User: The target is a NUDIX domain-containing protein from Sphingomonadales.

Target sequence: MPSSISRHERSDGAARLIRAGMWLSHGLRRLYWFVVRPVTRGVRAIPVTPDGRVVLVRHSYVPGWHLPGGGWEAGEAAESAMLRELREEIGLVSHGSVTWLEEYFHRPNHKRDTVQLFHVADVVVVPRLSLEIEAVAAWPPDALPADATAATRRQVAQWVLRAGADGGT

Starting minibinder: MEVYEVNADNIERDVLEFARRFGPELYEEALEPLEELKERFPDAKRFRLVLYPDGDLEVVVSPP

Predicted complex (target, then binder):
Amino acid sequence: MPSSISRHERSDGAARLIRAGMWLSHGLRRLYWFVVRPVTRGVRAIPVTPDGRVVLVRHSYVPGWHLPGGGWEAGEAAESAMLRELREEIGLVSHGSVTWLEEYFHRPNHKRDTVQLFHVADVVVVPRLSLEIEAVAAWPPDALPADATAATRRQVAQWVLRAGADGGT
Amino acid sequence: MEVYEVNADNIERDVLEFARRFGPELYEEALEPLEELKERFPDAKRFRLVLYPDGDLEVVVSPP
């Protein structure tokens, strides 16, 4: 669900009528969601270029650099959703192996957000910037940008340690 | 950031130690998702609790 309604606000008569109709429909749906409280599911990836750099994104409305990812709908396999999000966010063209790294719960509030994290080797990307994707860049895993999020730092560091252990550093 | 390992055979004990060290309110916050992950990953031997400086908590399972 895009949270960009405020970014794309157009104050005219048609926009006002559309918003009123959406509010009525959303009011009923919001009551349903408030009562049901479905679990939200997400995917994220550590996409690594052939020369060993990690591809990160910067969104327009979220501070800092972070790993690409998004939510997925029921019935879609997590790996398939992750690859779809990479095509959408970083312009993924091709990739090597995909490895599941972890699943984690993130507890910032009442929501039960669970996220599956993957490593994706040998990515080739053609970045496509948008209103929501402000920047895409590849970074050395030992020299992430200063404003990379703490979760990004943890997940990349743990991937590096796991890769070293598997290969005998 | 703090990373704390939880043994799947001793979840309640390890979570109690975690909560004793970092705050008693974290006991229920960590225990509920750990029990759910144990149910979904019955072969998992260890879990991790990650406490960030802003107070966010992650409860993590990885391959063996």

Reply: All structures and outcomes discussed here are computed predictions, and none is a laboratory measurement.

User: Binder Pro63, just past strand 3, rests against target Trp100, Leu101 and Arg162. What does P63A do?

Reply: The predicted effect is strongly positive, and this design becomes the template. Ala63 still lies against target Trp100 and Leu101, and its backbone now hydrogen bonds to the Leu101 backbone and to Arg162. Proline has no amide hydrogen to donate, so replacing it probably lets strand 3 pair further along the target's strand.

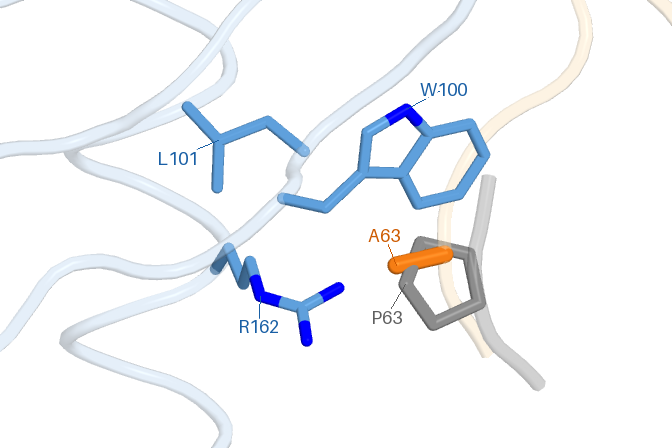
P63A beside target Trp100, Leu101 and Arg162, with the old side chain gray, the new one orange and target residues blue. Throughout, dashed lines are the polar contacts of just the one model drawn; the description keeps to bonds found in a majority of the models.

User: What about E29I, S62A and A63F together? Binder Glu29 in helix 2 grazes target Arg107, Ser62 in strand 3 brushes target residues 100 to 102, and Ala63 makes those backbone bonds.

Reply: The calculation strongly disfavors the combination. It yields no reliable bound arrangement, so the new contacts are unknown. Phenylalanine may be too bulky at 63, but this design cannot separate the substitutions.

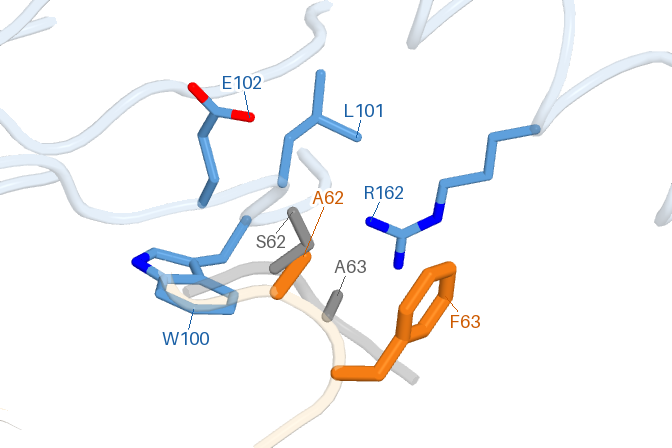
A63F and S62A near target Trp100, Leu101, Glu102 and Arg162.

User: Binder Leu57, in strand 3, pairs its backbone with that of target Arg107. How does L57R fare?

Reply: It is a far poorer predicted binder and cannot be placed on the target with confidence. Arginine could make the same backbone bond, so perhaps the leucine side chain supports the binder's own fold.

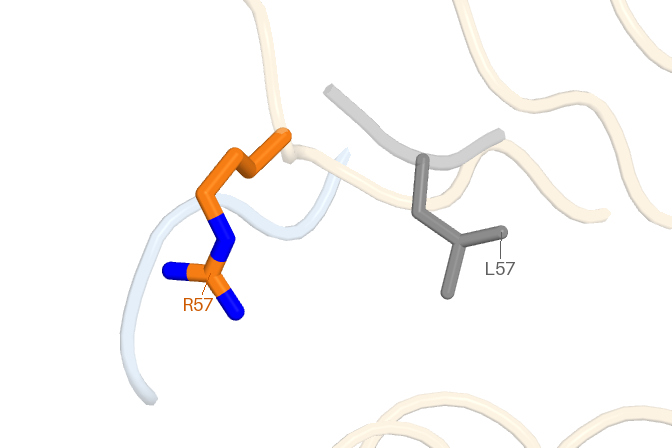
L57R laid onto the earlier design's pose, with no target residue close enough to draw.

User: Binder Phe41, in the loop after helix 2, leans on target Trp100. And F41A?

Reply: The predicted effect is negative. Ala41 keeps no consistent contact with the target, likely because a methyl group cannot reach the tryptophan as a ring does.

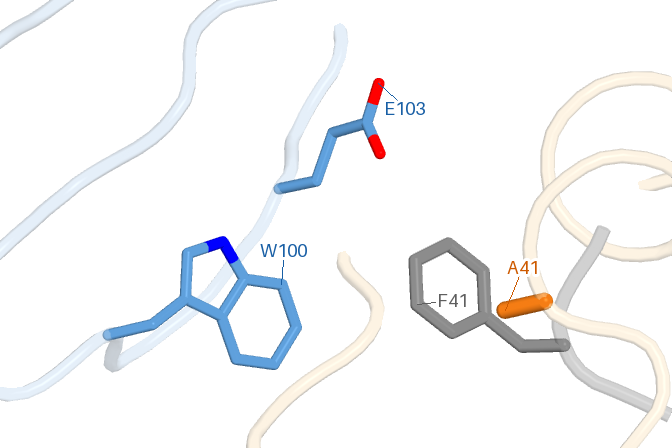
F41A with target Trp100 and Glu103.

User: What happens with S62A alone? Binder Ser62 only skims target Trp100, Leu101 and Glu102.

Reply: It is heavily disfavored by the calculation. Ala62 skims the same residues, so the contacts offer no explanation. This substitution could by itself account for the poor showing of the earlier design containing it.

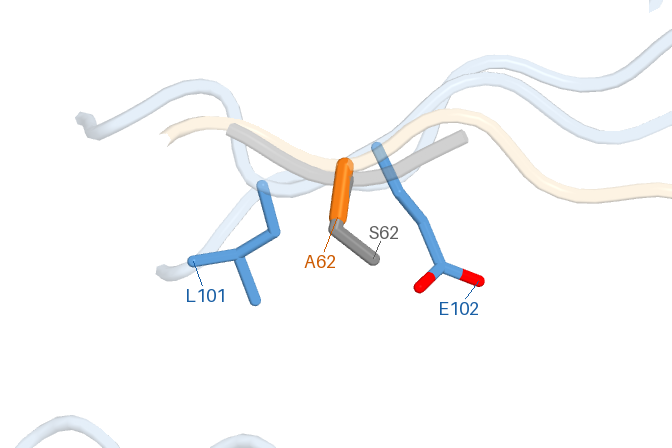
S62A next to target Leu101 and Glu102.

User: Binder Arg40, in helix 2, forms a salt bridge with target Glu103. What comes of R40Q?

Reply: The predicted effect is neutral, and the template keeps arginine. Gln40 hydrogen bonds to the same glutamate, suggesting that an uncharged donor serves about as well.

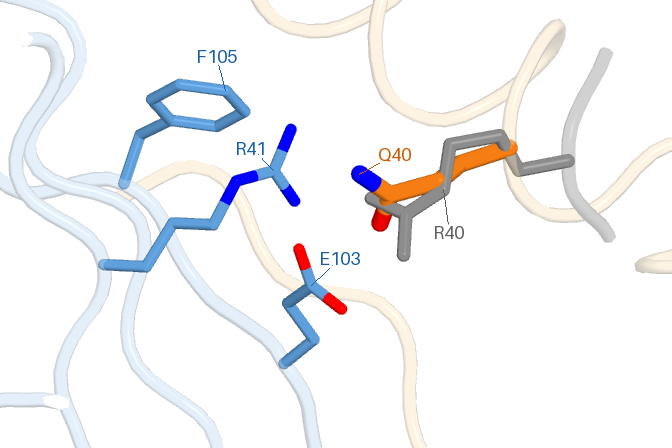
R40Q among target Arg41, Glu103 and Phe105.

User: Consider E32D, E58M and A63G. Binder Glu32 in helix 2 has no lasting target contact. Glu58 in strand 3 lies against target Tyr104 and forms a salt bridge with Arg154, while Ala63 engages target Trp100, Leu101 and Arg162.

Reply: This design is a poorer predicted binder. Asp32 also stays clear of the target. Met58 meets target Tyr104 and His106 but cannot form the salt bridge, and Gly63 retains only the backbone bond to target Leu101. The losses at either 58 or 63 could be responsible.

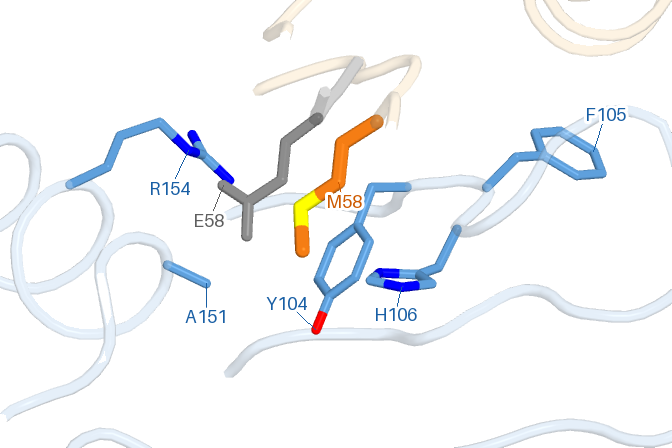
E58M with target Tyr104, His106 and Arg154.

User: The binder's N-terminal Met1 sits against target Arg154. What does M1D give?

Reply: A large negative predicted effect. Despite its opposite charge, Asp1 hardly reaches the arginine. Methionine's long nonpolar chain probably provides packing that a short carboxylate cannot.

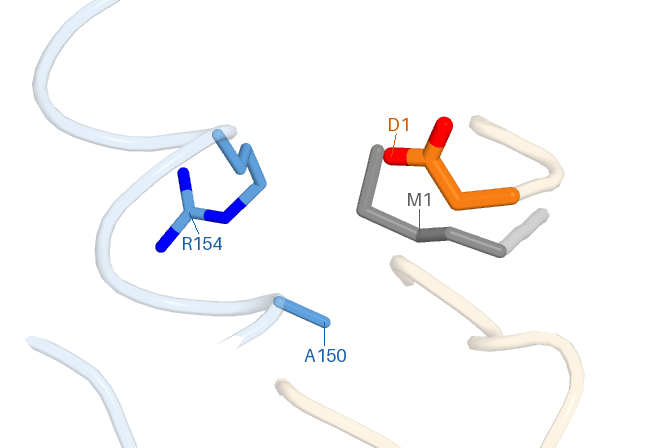
M1D near target Ala150 and Arg154.

User: And E29D, where binder Glu29 just grazes target Arg107?

Reply: The calculation is indifferent, so Glu29 stays. Aspartate keeps both the charge and the glancing contact, which may be why little changes.

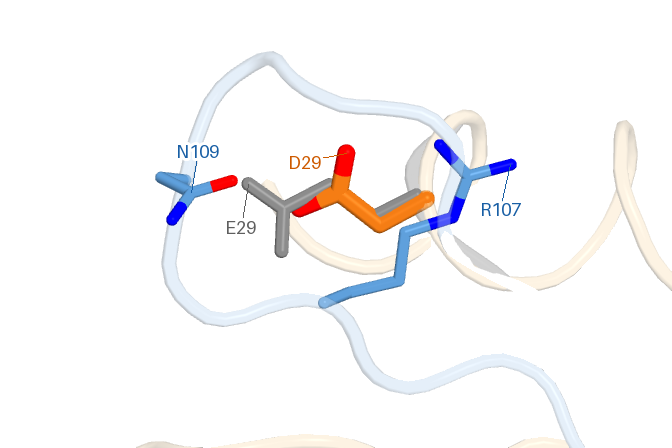
E29D near target Arg107 and Asn109.

User: How about F41Y, at the binder ring that leans on target Trp100?

Reply: It is favored by the calculation and joins P63A in the template. Tyr41 keeps the Trp100 contact and also lies against target Glu103, hydrogen bonding to it. Taken with the alanine result, this suggests that the ring supplies packing and the hydroxyl adds a polar link.

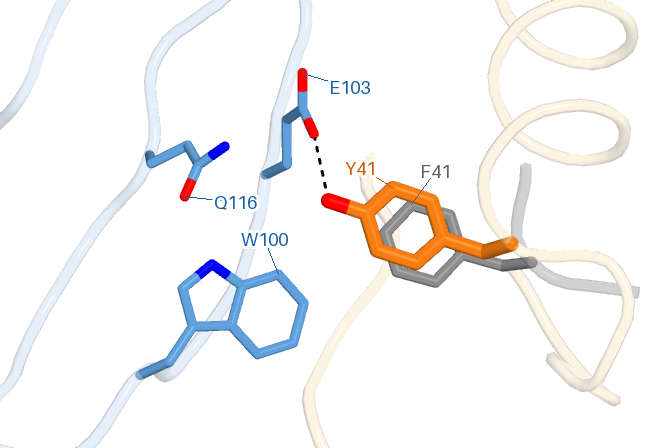
F41Y with target Trp100, Glu103 and Gln116.

User: Now take V3I, L37F and E58D. Binder Val3 in strand 1 makes no regular target contact, Leu37 in helix 2 covers target Glu103 and Phe105, and Glu58 meets target Tyr104 and Arg154.

Reply: This is a much better predicted binder, and all three substitutions enter the template. Ile3 lightly touches target Arg154 and Gln158, and Phe37 spreads across target Glu103, Tyr104 and Phe105. Asp58 keeps the Arg154 salt bridge and trades Tyr104 for packing and a hydrogen bond with target His106. Binder Glu36 gains a salt bridge to target Arg37, while Tyr41 stops packing against target Glu103. Broader aromatic coverage and a better-placed acid may both help, but neither is isolated.

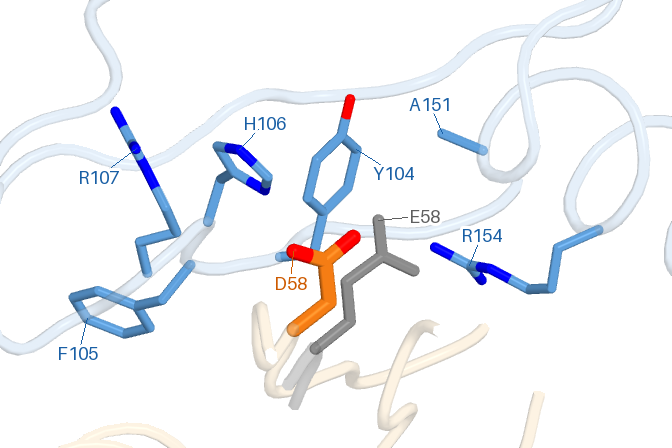
E58D with target Tyr104, His106 and Arg154.

User: What of E29P, D58G and A63V? Binder Glu29 now contacts target Pro108 and Asn109, hydrogen bonding to the latter's backbone. Asp58 holds target His106 and Arg154, and Ala63 engages target Trp100, Leu101 and Arg162.

Reply: The predicted effect is sharply negative. Pro29, Gly58 and Val63 merely brush target Arg107, Phe105 and Trp100, respectively. New packing by binder Tyr41 and Tyr52 apparently cannot offset the lost polar bonds, and proline may also distort helix 2.

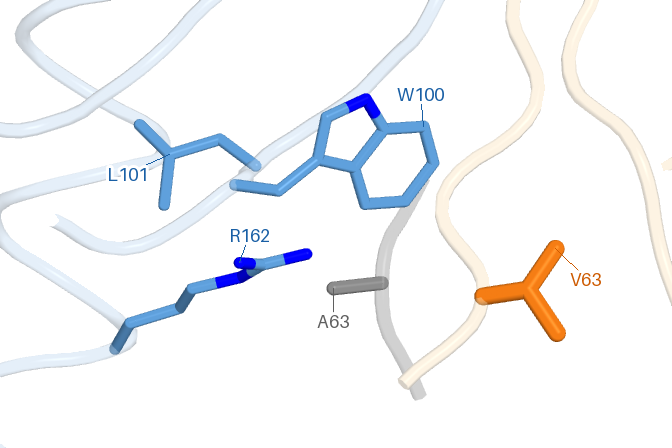
A63V beside target Trp100, Leu101 and Arg162.

User: Suppose D58G and A63V come with F37L instead, changing the binder ring that spans target Glu103 to Phe105?

Reply: The calculation strongly disfavors this design as well. Leu37 misses target Tyr104, and Gly58 again loses target His106 and Arg154. Val63 here keeps its packing and the backbone bond to target Leu101, though not the bond to Arg162. Losing the acid at 58 is a plausible shared cause, but both designs also carry Val63.

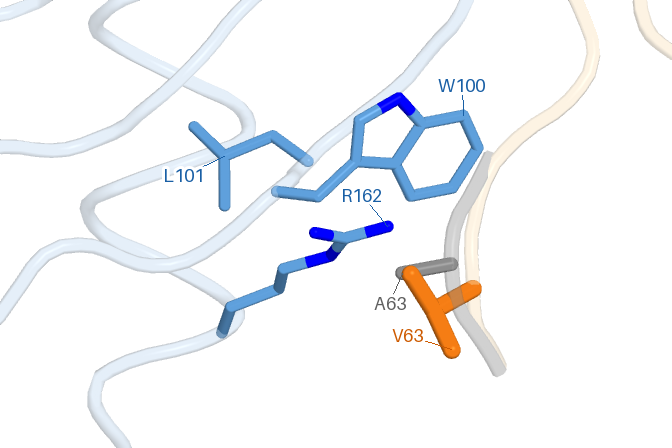
A63V with target Trp100, Leu101 and Arg162.

User: Binder Val61, in strand 3, touches target Glu103 and pairs with its backbone. What does V61I do?

Reply: Predicted binding is essentially unchanged, and valine stays. Ile61 makes the same contacts, as suits another beta-branched residue, although binder Glu36 loses its salt bridge.

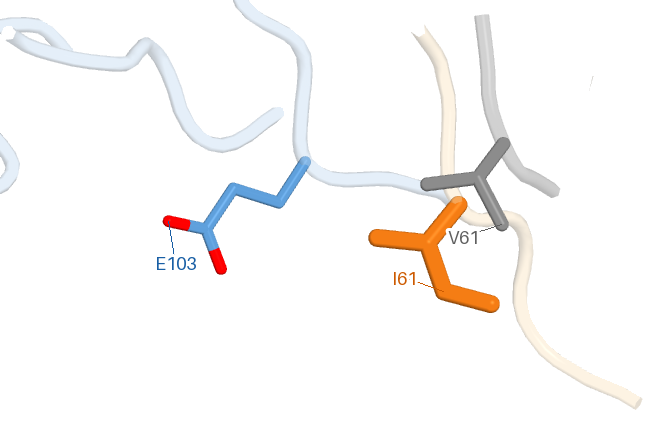
V61I against target Glu103.

User: That salt bridge joins binder Glu36, in helix 2, to target Arg37. What about E36H?

Reply: The predicted effect is negligible, so the template is unchanged. His36 settles against target Phe105 instead. Either the bridge contributes little or the new packing compensates.

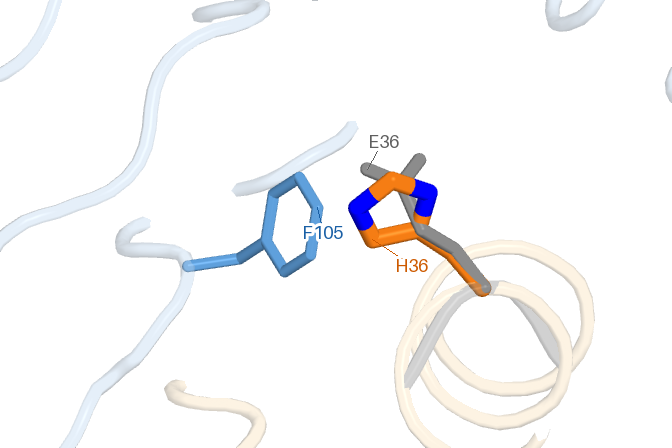
E36H near target Phe105, with the old binder laid onto the new pose.

User: How do R48Q, D58L and V60N fare together? Binder Arg48 in strand 2 grazes target Gln158, Asp58 holds target His106 and Arg154, and Val60 in strand 3 lies against target Glu102 and Tyr104.

Reply: They make a far poorer predicted binder. Gln48 hydrogen bonds to target Gln158, and Asn60 keeps valine's neighbors. Leu58 contacts target Tyr104 and Arg154 without aspartate's polar bonds. Binder Asp56 and Ala63 also lose packing against target His106 and Leu101, respectively. The missing acid is again a suspect, though asparagine may also suit the strand less well than valine.

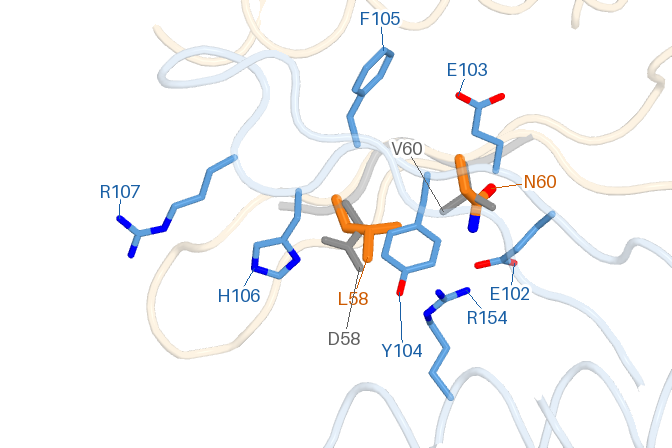
D58L and V60N with target Glu102, Tyr104, His106 and Arg154.

User: Binder Pro33, in helix 2, nestles against target Phe105 and Pro108. And P33T?

Reply: The calculation has no clear preference, and proline remains. Thr33 keeps only target Phe105, which binder Phe37 no longer packs against. Binder Leu26 and Glu29 pick up contacts with target Arg107, including a salt bridge from Glu29, so gains and losses may cancel.

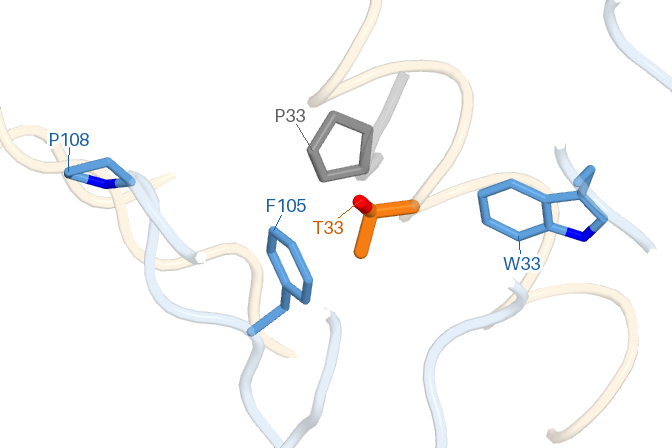
P33T with target Trp33, Phe105 and Pro108.

User: Binder Glu32 now rests on target Trp33. What does E32D do alone?

Reply: It is neither favored nor disfavored by the calculation, and is not kept. The shorter Asp32 loses its hold on the tryptophan, and binder Glu36 loses its salt bridge, so both contacts seem dispensable.

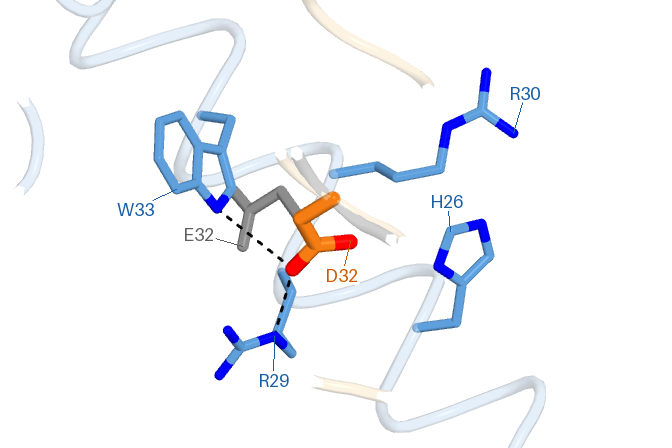
E32D near target Arg29, Arg30 and Trp33, with the old binder laid onto the new pose.

User: Which design comes out best overall?

Reply: The template carrying V3I, L37F, F41Y, E58D and P63A. It is a far better predicted binder than the starting design, with a confidently modelled interface.

Its sequence: MEIYEVNADNIERDVLEFARRFGPELYEEALEPLEEFKERYPDAKRFRLVLYPDGDLDVVVSAP

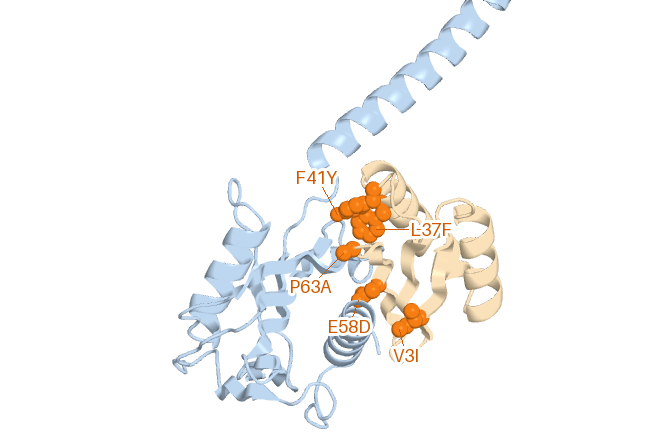
The whole final complex, with the target pale blue, the binder pale orange and side chains that differ from the start as orange spheres.

User: What does this target want from a binder?

Reply: The predictions favor a strand that pairs with the target's backbone, with binder positions 57, 59, 61 and 63 bonding to target Arg107, Phe105, Glu103 and Leu101. Alanine at 63, which is small and can donate a backbone hydrogen bond, does much better than proline.

Beside that strand, they favor tyrosine at binder position 41 for target Trp100 and Glu103. Phenylalanine at 37, over target Phe105, and aspartate at 58, between target His106 and Arg154, belong to the best design, though they are only assessed together with Ile3. Binder Met1, Val50 and Tyr52 also surround target Arg154. Positions 29, 32, 33, 36, 40 and 61 each tolerate a substitution with little predicted change.

The calculation argues against aspartate at 1, alanine at 41 or 62, and arginine at 57. Designs that remove the acid at 58 or put glycine, valine or phenylalanine at 63 are also disfavored, although each carries other substitutions that may share the blame.